Scientist: The target is the Gig2-like protein DreJ from Clupeocephala, possibly a single domain of it: MWAEDDLGPTAPPCLESYRQPANGKEYIMYHGTSRVAAERILREGFRPSTKGMLGRGVYLSRDLEKASRYPLNLPENQRVIIRVKVNVGRVKRIDHQGHPMQKTWQRRYDTAWCPPECGMVESGLEEDCVRDPRQITVIDLIYPEPKEDCRIF

The starting design is a 71-residue minibinder: MASRSRAGFLIVTVRFPGYVSRFFFSPANIDALEKYIRALRARTRRSPREYRLTVRQLLRALREFRRELRR

The predicted pose of the binder on its target:
């Protein structure tokens, strides 16, 4: 029906995320977060993280199911997924720990791409890091639907 | 569906099968949203009627918001 909107452990793999984003193109990406943080992002915009594995930037993924797992310390019903459009600009592939540009790609590139299964991300799923929040346009917020009340027959 | 407006910003809440989506229409993102929603309509042409009607209503709300931006 709508594979893009499939959530949870039975979601199909995000095959698109196995290819490097093409320079200068736009992509739909996702950010999993808390409801409080999502409200702040809507008011104030994204703010680059200064403590991430790929250095300063906004951390996103093209993999919706991956984003739905975050933040890891919250139950699913307290998570929100922010869907965004990203102009990726110049893309740098960062595919191993200790890469020479792992935390300095921002000087020459607009987006760092960490491919799936490259040994950098615990989940094994894609990570993207975007240098400038102006590359990002918010599309919508996705909330898991509350389950209907159980009925006893 | 509940819609809310804030200083040049419109919130449209939509219930889809399996999730609730909240769209934030603004002058800065309205073109990107229209592109996204039109693609969603194309992908859902063969979806159940309720889904197709919901997407149609979302497009109508976007067009009305765009009309209100033209003053």
């Amino acid at each position: 029906m709508w594979a893009e909107d499939d959530l949870g452990p039975t979601a199909p793999p995000c095959l698109e995320s196995y290819r490097q984003p093409a320079n200068g193109k736009e992509y739909i990406m996702y950010h999993g977060t808390s409801r409080v943080a999502a409200e702040r992002i809507l008011r104030e915009g994204f703010r680059p993280s200064t403590k991430g594995m790929l250095g300063r930037g906004v951390y996103l993924s093209r993999d919706l199911e991956k984003a739905s797992r975050y933040p890891l310390n919250l139950p699913e019903n307290q998570r929100v997924i922010i869907r965004v459009k990203v102009n990726v600009g110049r893309v740098k592939r960062i595919d191993h720990q200790g890469h020479p540009m792992q935390k300095t790609w921002q000087r020459r590139y607009d987006t760092a791409w960490c491919p799936p299964e490259c040994g950098m991300v615990e989940s094994g799923l894609e990570e993207d890091c975007v240098r400038d929040p102006r590359q990002i346009t918010v599309i919508d917020l996705i909330y898991p639907e509350p389950k209907e009340d159980c009925r006893i027959f | 569906m509940a819609s809310r407006s804030r200083a040049g910003f419109l919130i449209v809440t939509v219930r889809f099968p399996g999730y609730v989506s909240r769209f934030f229409f603004s002058p800065a993102n309205i073109d990107a949203l229209e592109k996204y929603i039109r693609a969603l309509r194309a992908r859902t042409r063969r979806s159940p009627r309720e889904y197709r009607l919901t997407v149609r209503q979302l497009l109508r709300a976007l067009r009305e918001f765009r009309r209100e931006l033209r003053r």

Where do they meet?

Colleague: The binder's third strand runs alongside the target strand spanning Thr137 to Pro144, while its first helix lies against the target's Ile28, Arg83 and Ile139. All structures and shifts in binding here come from computation, not measurement. Each variant is compared with the reference, the best design up to that point.

Scientist: What happens with p.Val20Ile, p.Arg22Ala and p.Phe24Ile together?

Colleague: That variant ranks higher and becomes the reference. Ile20 and Ala22 keep their backbone hydrogen bonds to the target's Tyr143 and Leu141, though Arg22's other contacts with Tyr143 disappear. Ile24 still meets the target's Leu42 and adds a backbone bond to Ile139. Better strand pairing may be the reason, but this variant cannot divide the credit.

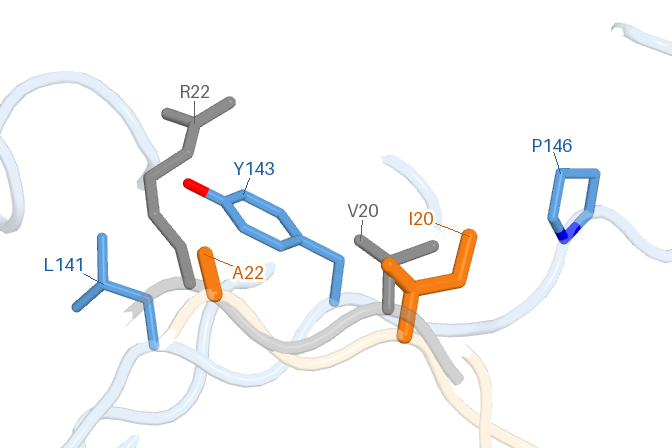
Changes p.Arg22Ala and p.Val20Ile near the target's Leu141, Tyr143 and Pro146, with old side chains gray, new ones orange and target residues blue. In every panel, a dashed line is a polar contact in that particular model; a bond that most other predictions lack is treated as absent in the text.

Scientist: And p.Tyr36Arg, in the first helix?

Colleague: It ranks far lower. Tyr36 lies against the target's Ile28, Arg83 and Ile139 and hydrogen-bonds to Arg83. With arginine, the binder cannot be placed reliably. Losing the ring and bringing a positive charge toward Arg83 probably both hurt.

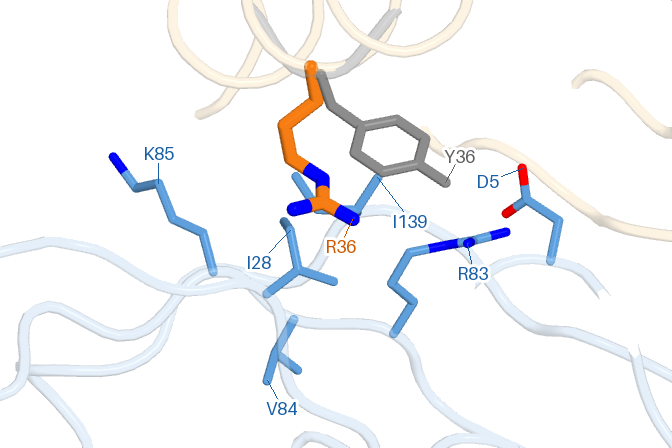
Change p.Tyr36Arg, overlaid on the earlier pose, near the target's Ile28, Arg83 and Ile139.

Scientist: What about restoring phenylalanine with p.Ile24Phe?

Colleague: The variant ranks lower. Phenylalanine still reaches the target's Leu42, but the backbone bond to Ile139 goes and the binder shifts. This isolates a benefit of isoleucine, whose compact, branched shape may suit the strand pairing better.

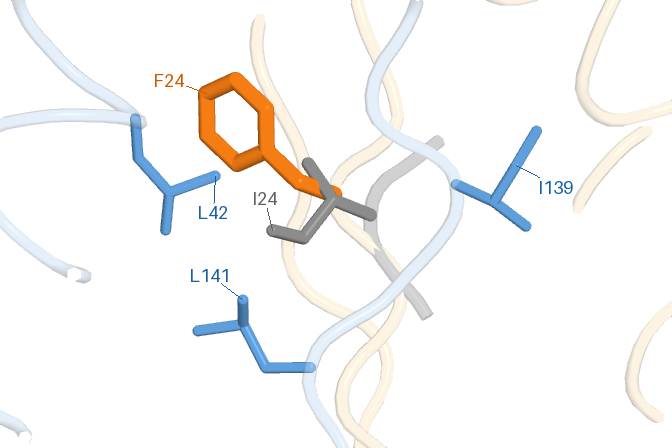
Change p.Ile24Phe beside the target's Leu42, Ile139 and Leu141.

Scientist: How does p.Leu40His fare?

Colleague: It ranks far lower. Leu40, in the first helix, has no consistent target contact, yet histidine leaves the binding arrangement uncertain. The contacts don't explain this; a polar ring might disturb the helix's packing.

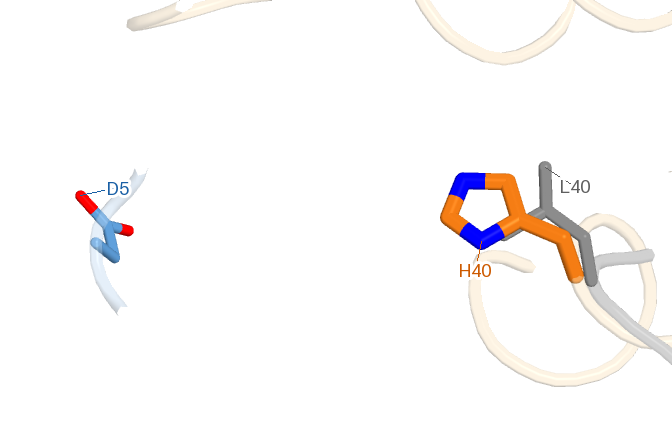
Change p.Leu40His near the target's Asp5.

Scientist: And p.Phe16Tyr, on the second strand?

Colleague: This one ranks lower. Phe16 only grazes the target's Glu145, whereas tyrosine meets its Trp2 with the binder repositioned. The new aromatic contact may come at the expense of the fit elsewhere.

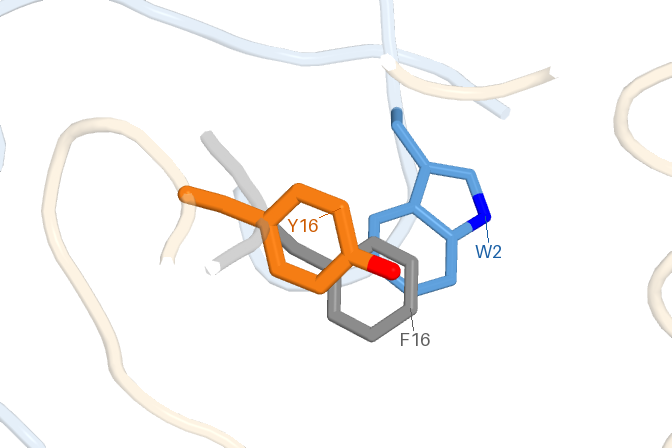
Change p.Phe16Tyr near the target's Trp2, with the old binder overlaid on the new pose.

Scientist: What does reversing a charge with p.Lys35Glu do?

Colleague: It ranks higher, giving a new reference. Lys35, in the first helix, forms a salt bridge with the target's Glu26. Glutamate pairs with the target's Lys85 instead, and that bridge seems to outweigh having Glu26's like charge nearby.

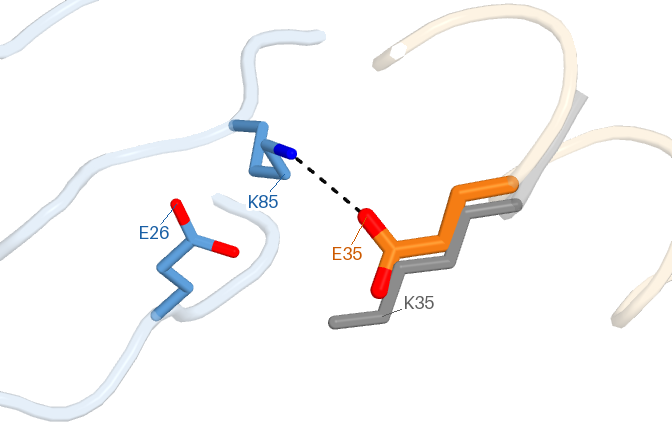
Change p.Lys35Glu with the target's Glu26 and Lys85.

Scientist: Suppose p.Tyr19Gly, p.Ile24Asn and p.Leu40Ile come together.

Colleague: The combination ranks far lower, with no dependable pose. In the reference, Tyr19 contacts the target's Glu4, Asp5 and Ile142, Ile24 meets its Leu42, and Leu40 has no regular partner. Glycine removes a ring and asparagine replaces a hydrophobic group, both plausibly costly, but no single change can be blamed.

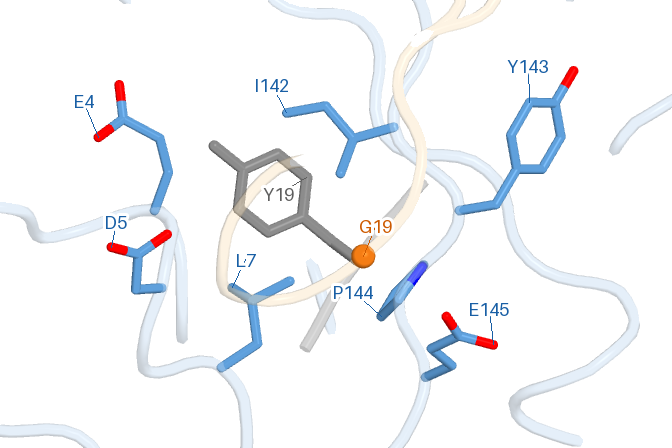
Change p.Tyr19Gly, superimposed on the earlier pose, near the target's Glu4, Asp5 and Ile142.

Scientist: What about a shorter side chain in the first helix, p.Leu33Val?

Colleague: Valine ranks higher and is carried forward. Leu33 only brushes the target's Ile139 in the reference, while Val33 nestles against it. The smaller hydrophobic group may let the helix settle more snugly.

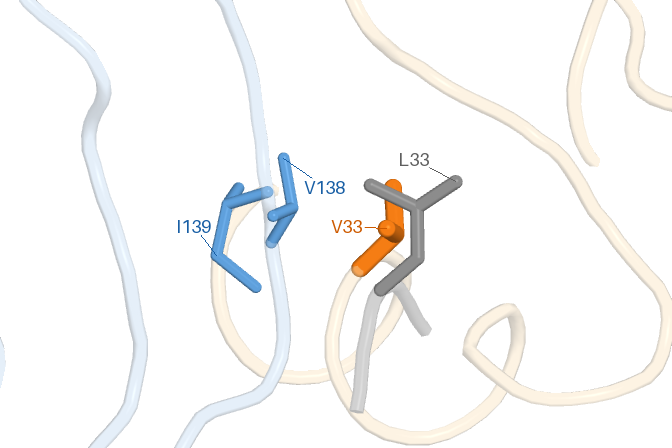
Change p.Leu33Val beside the target's Val138 and Ile139.

Scientist: With Glu35 and Val33 in place, how does p.Tyr36Arg do?

Colleague: It ranks lower. Here arginine forms a salt bridge with the target's Glu4 and keeps contact with Arg83 and Ile139. But tyrosine's Ile28 contact and hydrogen bond to Arg83 are gone, and two positive charges sit close together. The bridge apparently cannot compensate.

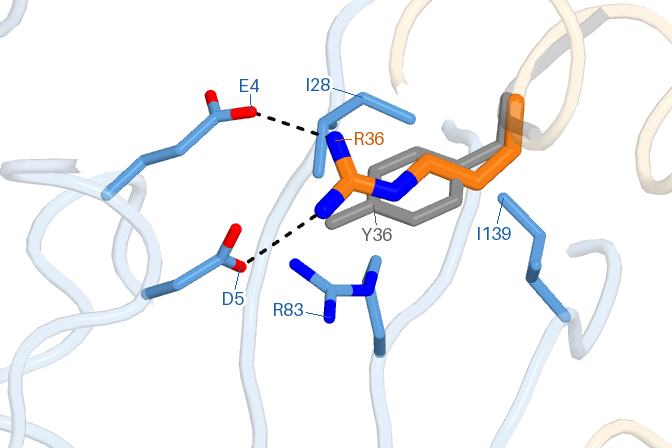
Change p.Tyr36Arg among the target's Glu4, Ile28, Arg83 and Ile139.

Scientist: And p.Phe16Leu, p.Phe25Met and p.Tyr36Arg combined?

Colleague: Together they rank far lower. Leu16 meets the target's Trp2, position 25 still lacks a steady partner, and Arg36 bridges to the target's Glu4 and Asp5 while remaining near Arg83. The binder shifts, gaining hydrophobic contacts with the target's Leu42, Leu141 and Pro146, but its Ser21 loses a hydrogen bond to Asp140 and its Phe23 leaves Ile139. Arg36 probably contributes, though the changes cannot be separated here.

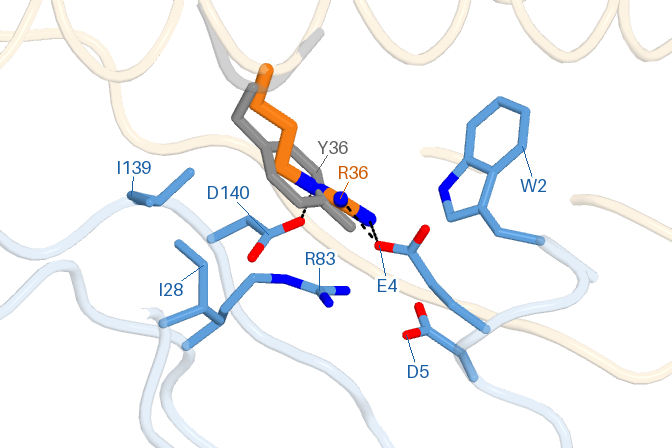
Change p.Tyr36Arg in the combined variant, with the target's Glu4, Asp5, Arg83 and Ile139.

Scientist: Does p.Arg71Gln, at the binder's C-terminus, matter?

Colleague: It ranks about level, so the reference stands. Neither residue engages the target consistently, which probably explains the tolerance. The binder's Phe9 gains contact with the target's Leu42, without evident benefit.

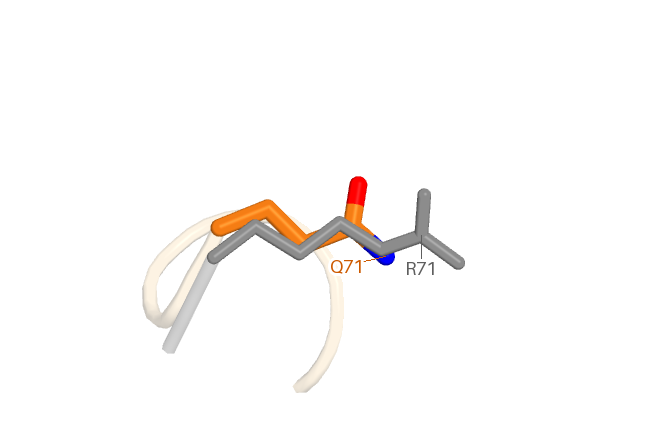
Change p.Arg71Gln, with no target residue near enough to draw.

Scientist: What about p.Leu62Tyr, in the second helix?

Colleague: Tyrosine ranks lower. Neither side chain has a lasting target contact, so the interface offers no explanation. The bulkier ring may strain the binder's own fold.

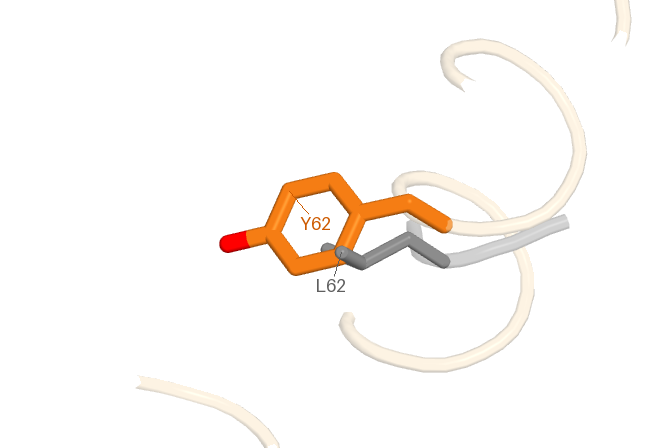
Change p.Leu62Tyr, with no target residue within drawing range.

Scientist: And p.Phe23Pro, on the third strand?

Colleague: That ranks far lower. Phe23 covers the target's Ile139 and Asp140, while proline retains only Asp140. The binder's Tyr36 also loses the target's Ile28, although Phe9 picks up Leu42. Proline lacks both the aromatic surface and a backbone NH, so it likely disrupts packing and strand geometry together.

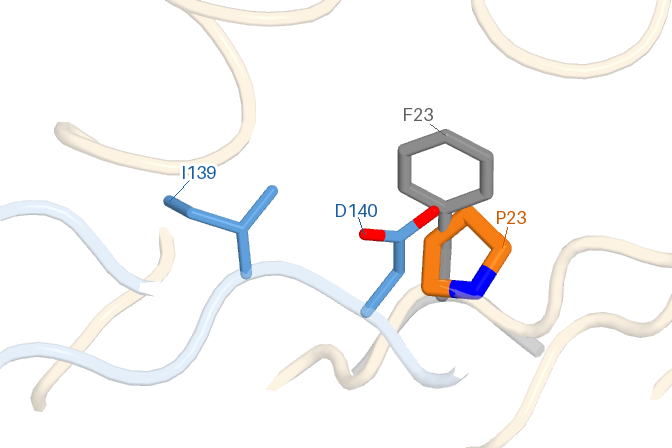
Change p.Phe23Pro next to the target's Ile139 and Asp140.

Scientist: What if p.Ile20Val undoes that earlier change?

Colleague: The ranking is essentially unchanged, and Ile20 stays. Valine keeps the backbone bond to the target's Tyr143, though it loses the packing against that residue and the pose moves. The backbone bond seems to matter more than the extra carbon.

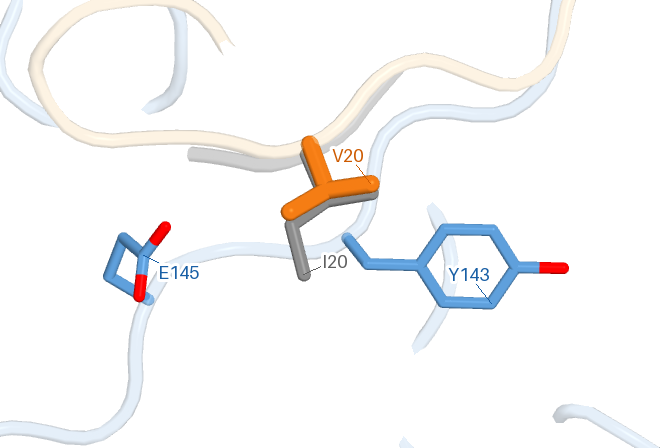
Change p.Ile20Val near the target's Tyr143 and Glu145.

Scientist: How about p.Ile24Thr?

Colleague: Threonine ranks lower. It only skims the target's Leu42 and Ile139, where isoleucine has firm contact and a backbone bond, respectively. Both residues are beta-branched, so branching alone seems insufficient. Taken with phenylalanine, this suggests a need for a medium-sized hydrophobic group.

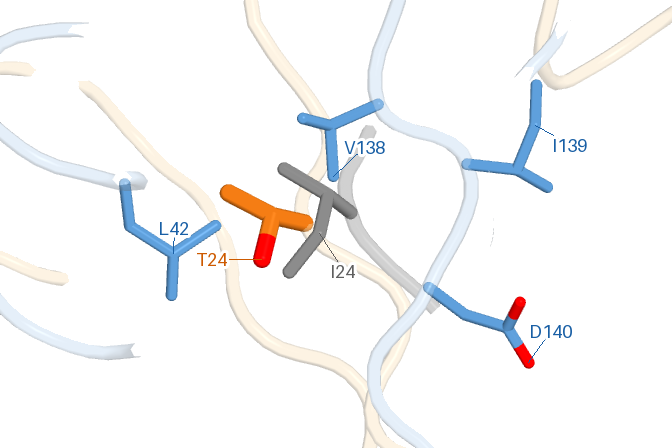
Change p.Ile24Thr by the target's Leu42, Val138 and Ile139.

Scientist: And p.Phe9Leu, on the second strand?

Colleague: It ranks about the same and is not kept. Phe9 lightly touches the target's Leu42, and leucine makes no persistent contact. That peripheral touch appears to add little.

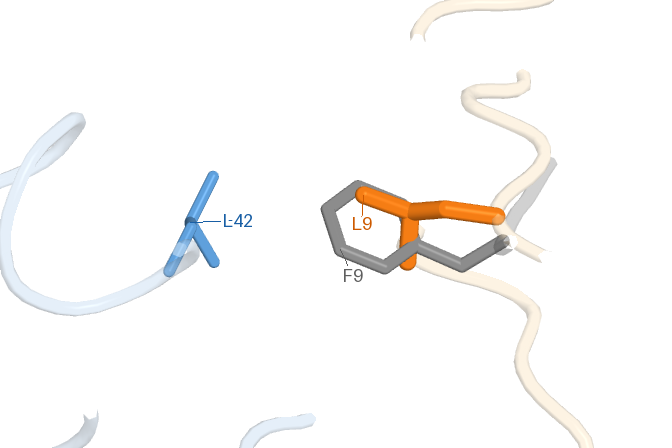
Change p.Phe9Leu near the target's Leu42.

Scientist: What does removing a hydroxyl with p.Tyr19Phe do?

Colleague: The variant ranks higher and takes over as the reference. Tyr19, on the third strand, rests against the target's Ile142; phenylalanine also reaches Leu7, Gly8 and Pro9. Elsewhere, the binder's Gly18 gains a backbone bond to the target's Glu145, Leu40 meets Leu7, and Arg43 hydrogen-bonds to the backbone of Ala3. A wholly nonpolar ring may help the target's N-terminal segment settle against the binder.

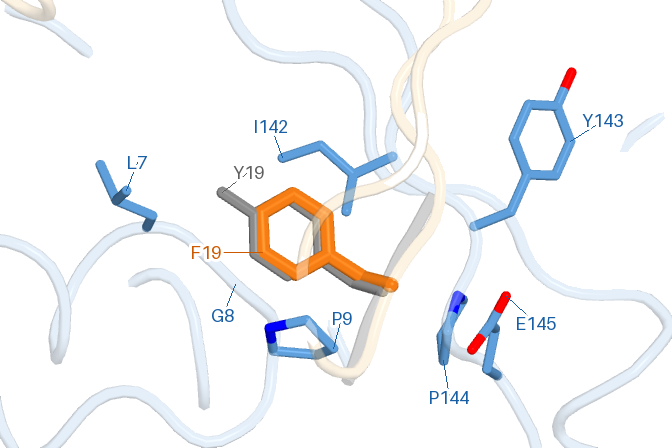
Change p.Tyr19Phe with the target's Leu7, Gly8, Pro9 and Ile142.

Scientist: And p.Phe19Ser at the same position?

Colleague: Serine ranks lower. It makes only glancing contact with the target's Ile142, Tyr143 and Glu145. The binder shifts, and those contacts from its Gly18, Leu40 and Arg43 vanish. A small polar group presumably cannot fill the hydrophobic space the ring occupies.

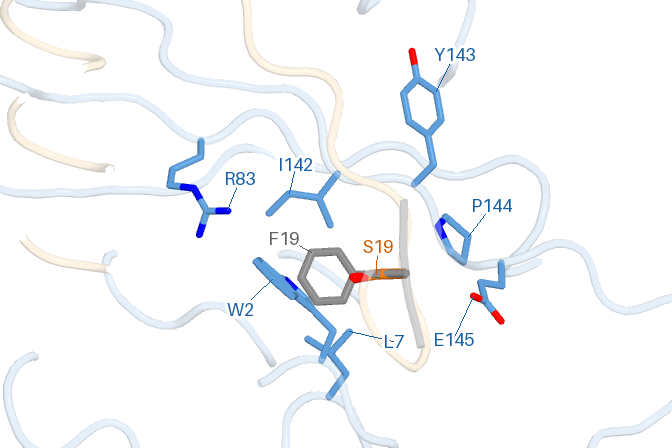
Change p.Phe19Ser near the target's Leu7, Ile142, Tyr143 and Glu145.

Scientist: Which design is best overall?

Colleague: The one carrying p.Tyr19Phe, p.Val20Ile, p.Arg22Ala, p.Phe24Ile, p.Leu33Val and p.Lys35Glu. It ranks far higher than the start, and its interface is predicted with confidence.

Its sequence is: MASRSRAGFLIVTVRFPGFISAFIFSPANIDAVEEYIRALRARTRRSPREYRLTVRQLLRALREFRRELRR

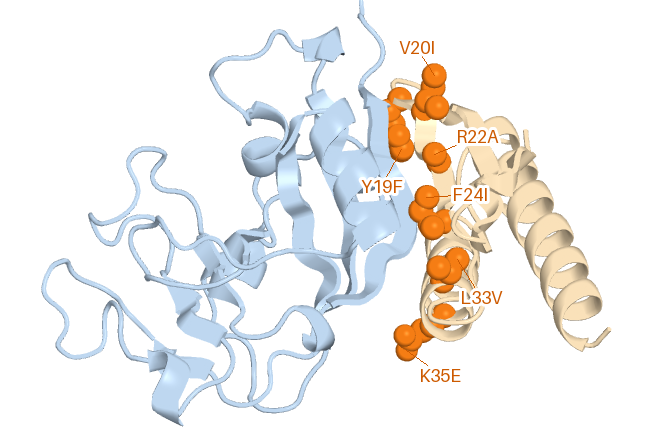
The whole final complex, with the target pale blue, the binder pale orange and side chains that differ from the start as orange spheres.

Scientist: So what does this target want from a binder?

Colleague: The predictions favor a paired strand, with binder positions 18, 20, 22 and 24 making backbone bonds to the target's Glu145, Tyr143, Leu141 and Ile139. Along it, they favor phenylalanine at 19 for the target's Leu7, Pro9 and Ile142, phenylalanine at 23 over Ile139, and isoleucine at 24 against Leu42. Either valine or isoleucine serves at 20.

On the binder's first helix, they favor valine at 33 against the target's Ile139, glutamate at 35 for Lys85, and tyrosine at 36 for Ile28, Arg83 and Ile139. The binder's Arg15 and Ser21 add polar links to the target's Glu145 and Asp140, though neither is varied here.

The predictions argue against arginine at binder position 36, proline at 23, serine at 19, phenylalanine or threonine at 24, and tyrosine at 16. They also favor keeping Leu40 over histidine and Leu62 over tyrosine, so a residue without a steady target contact is not necessarily free to change.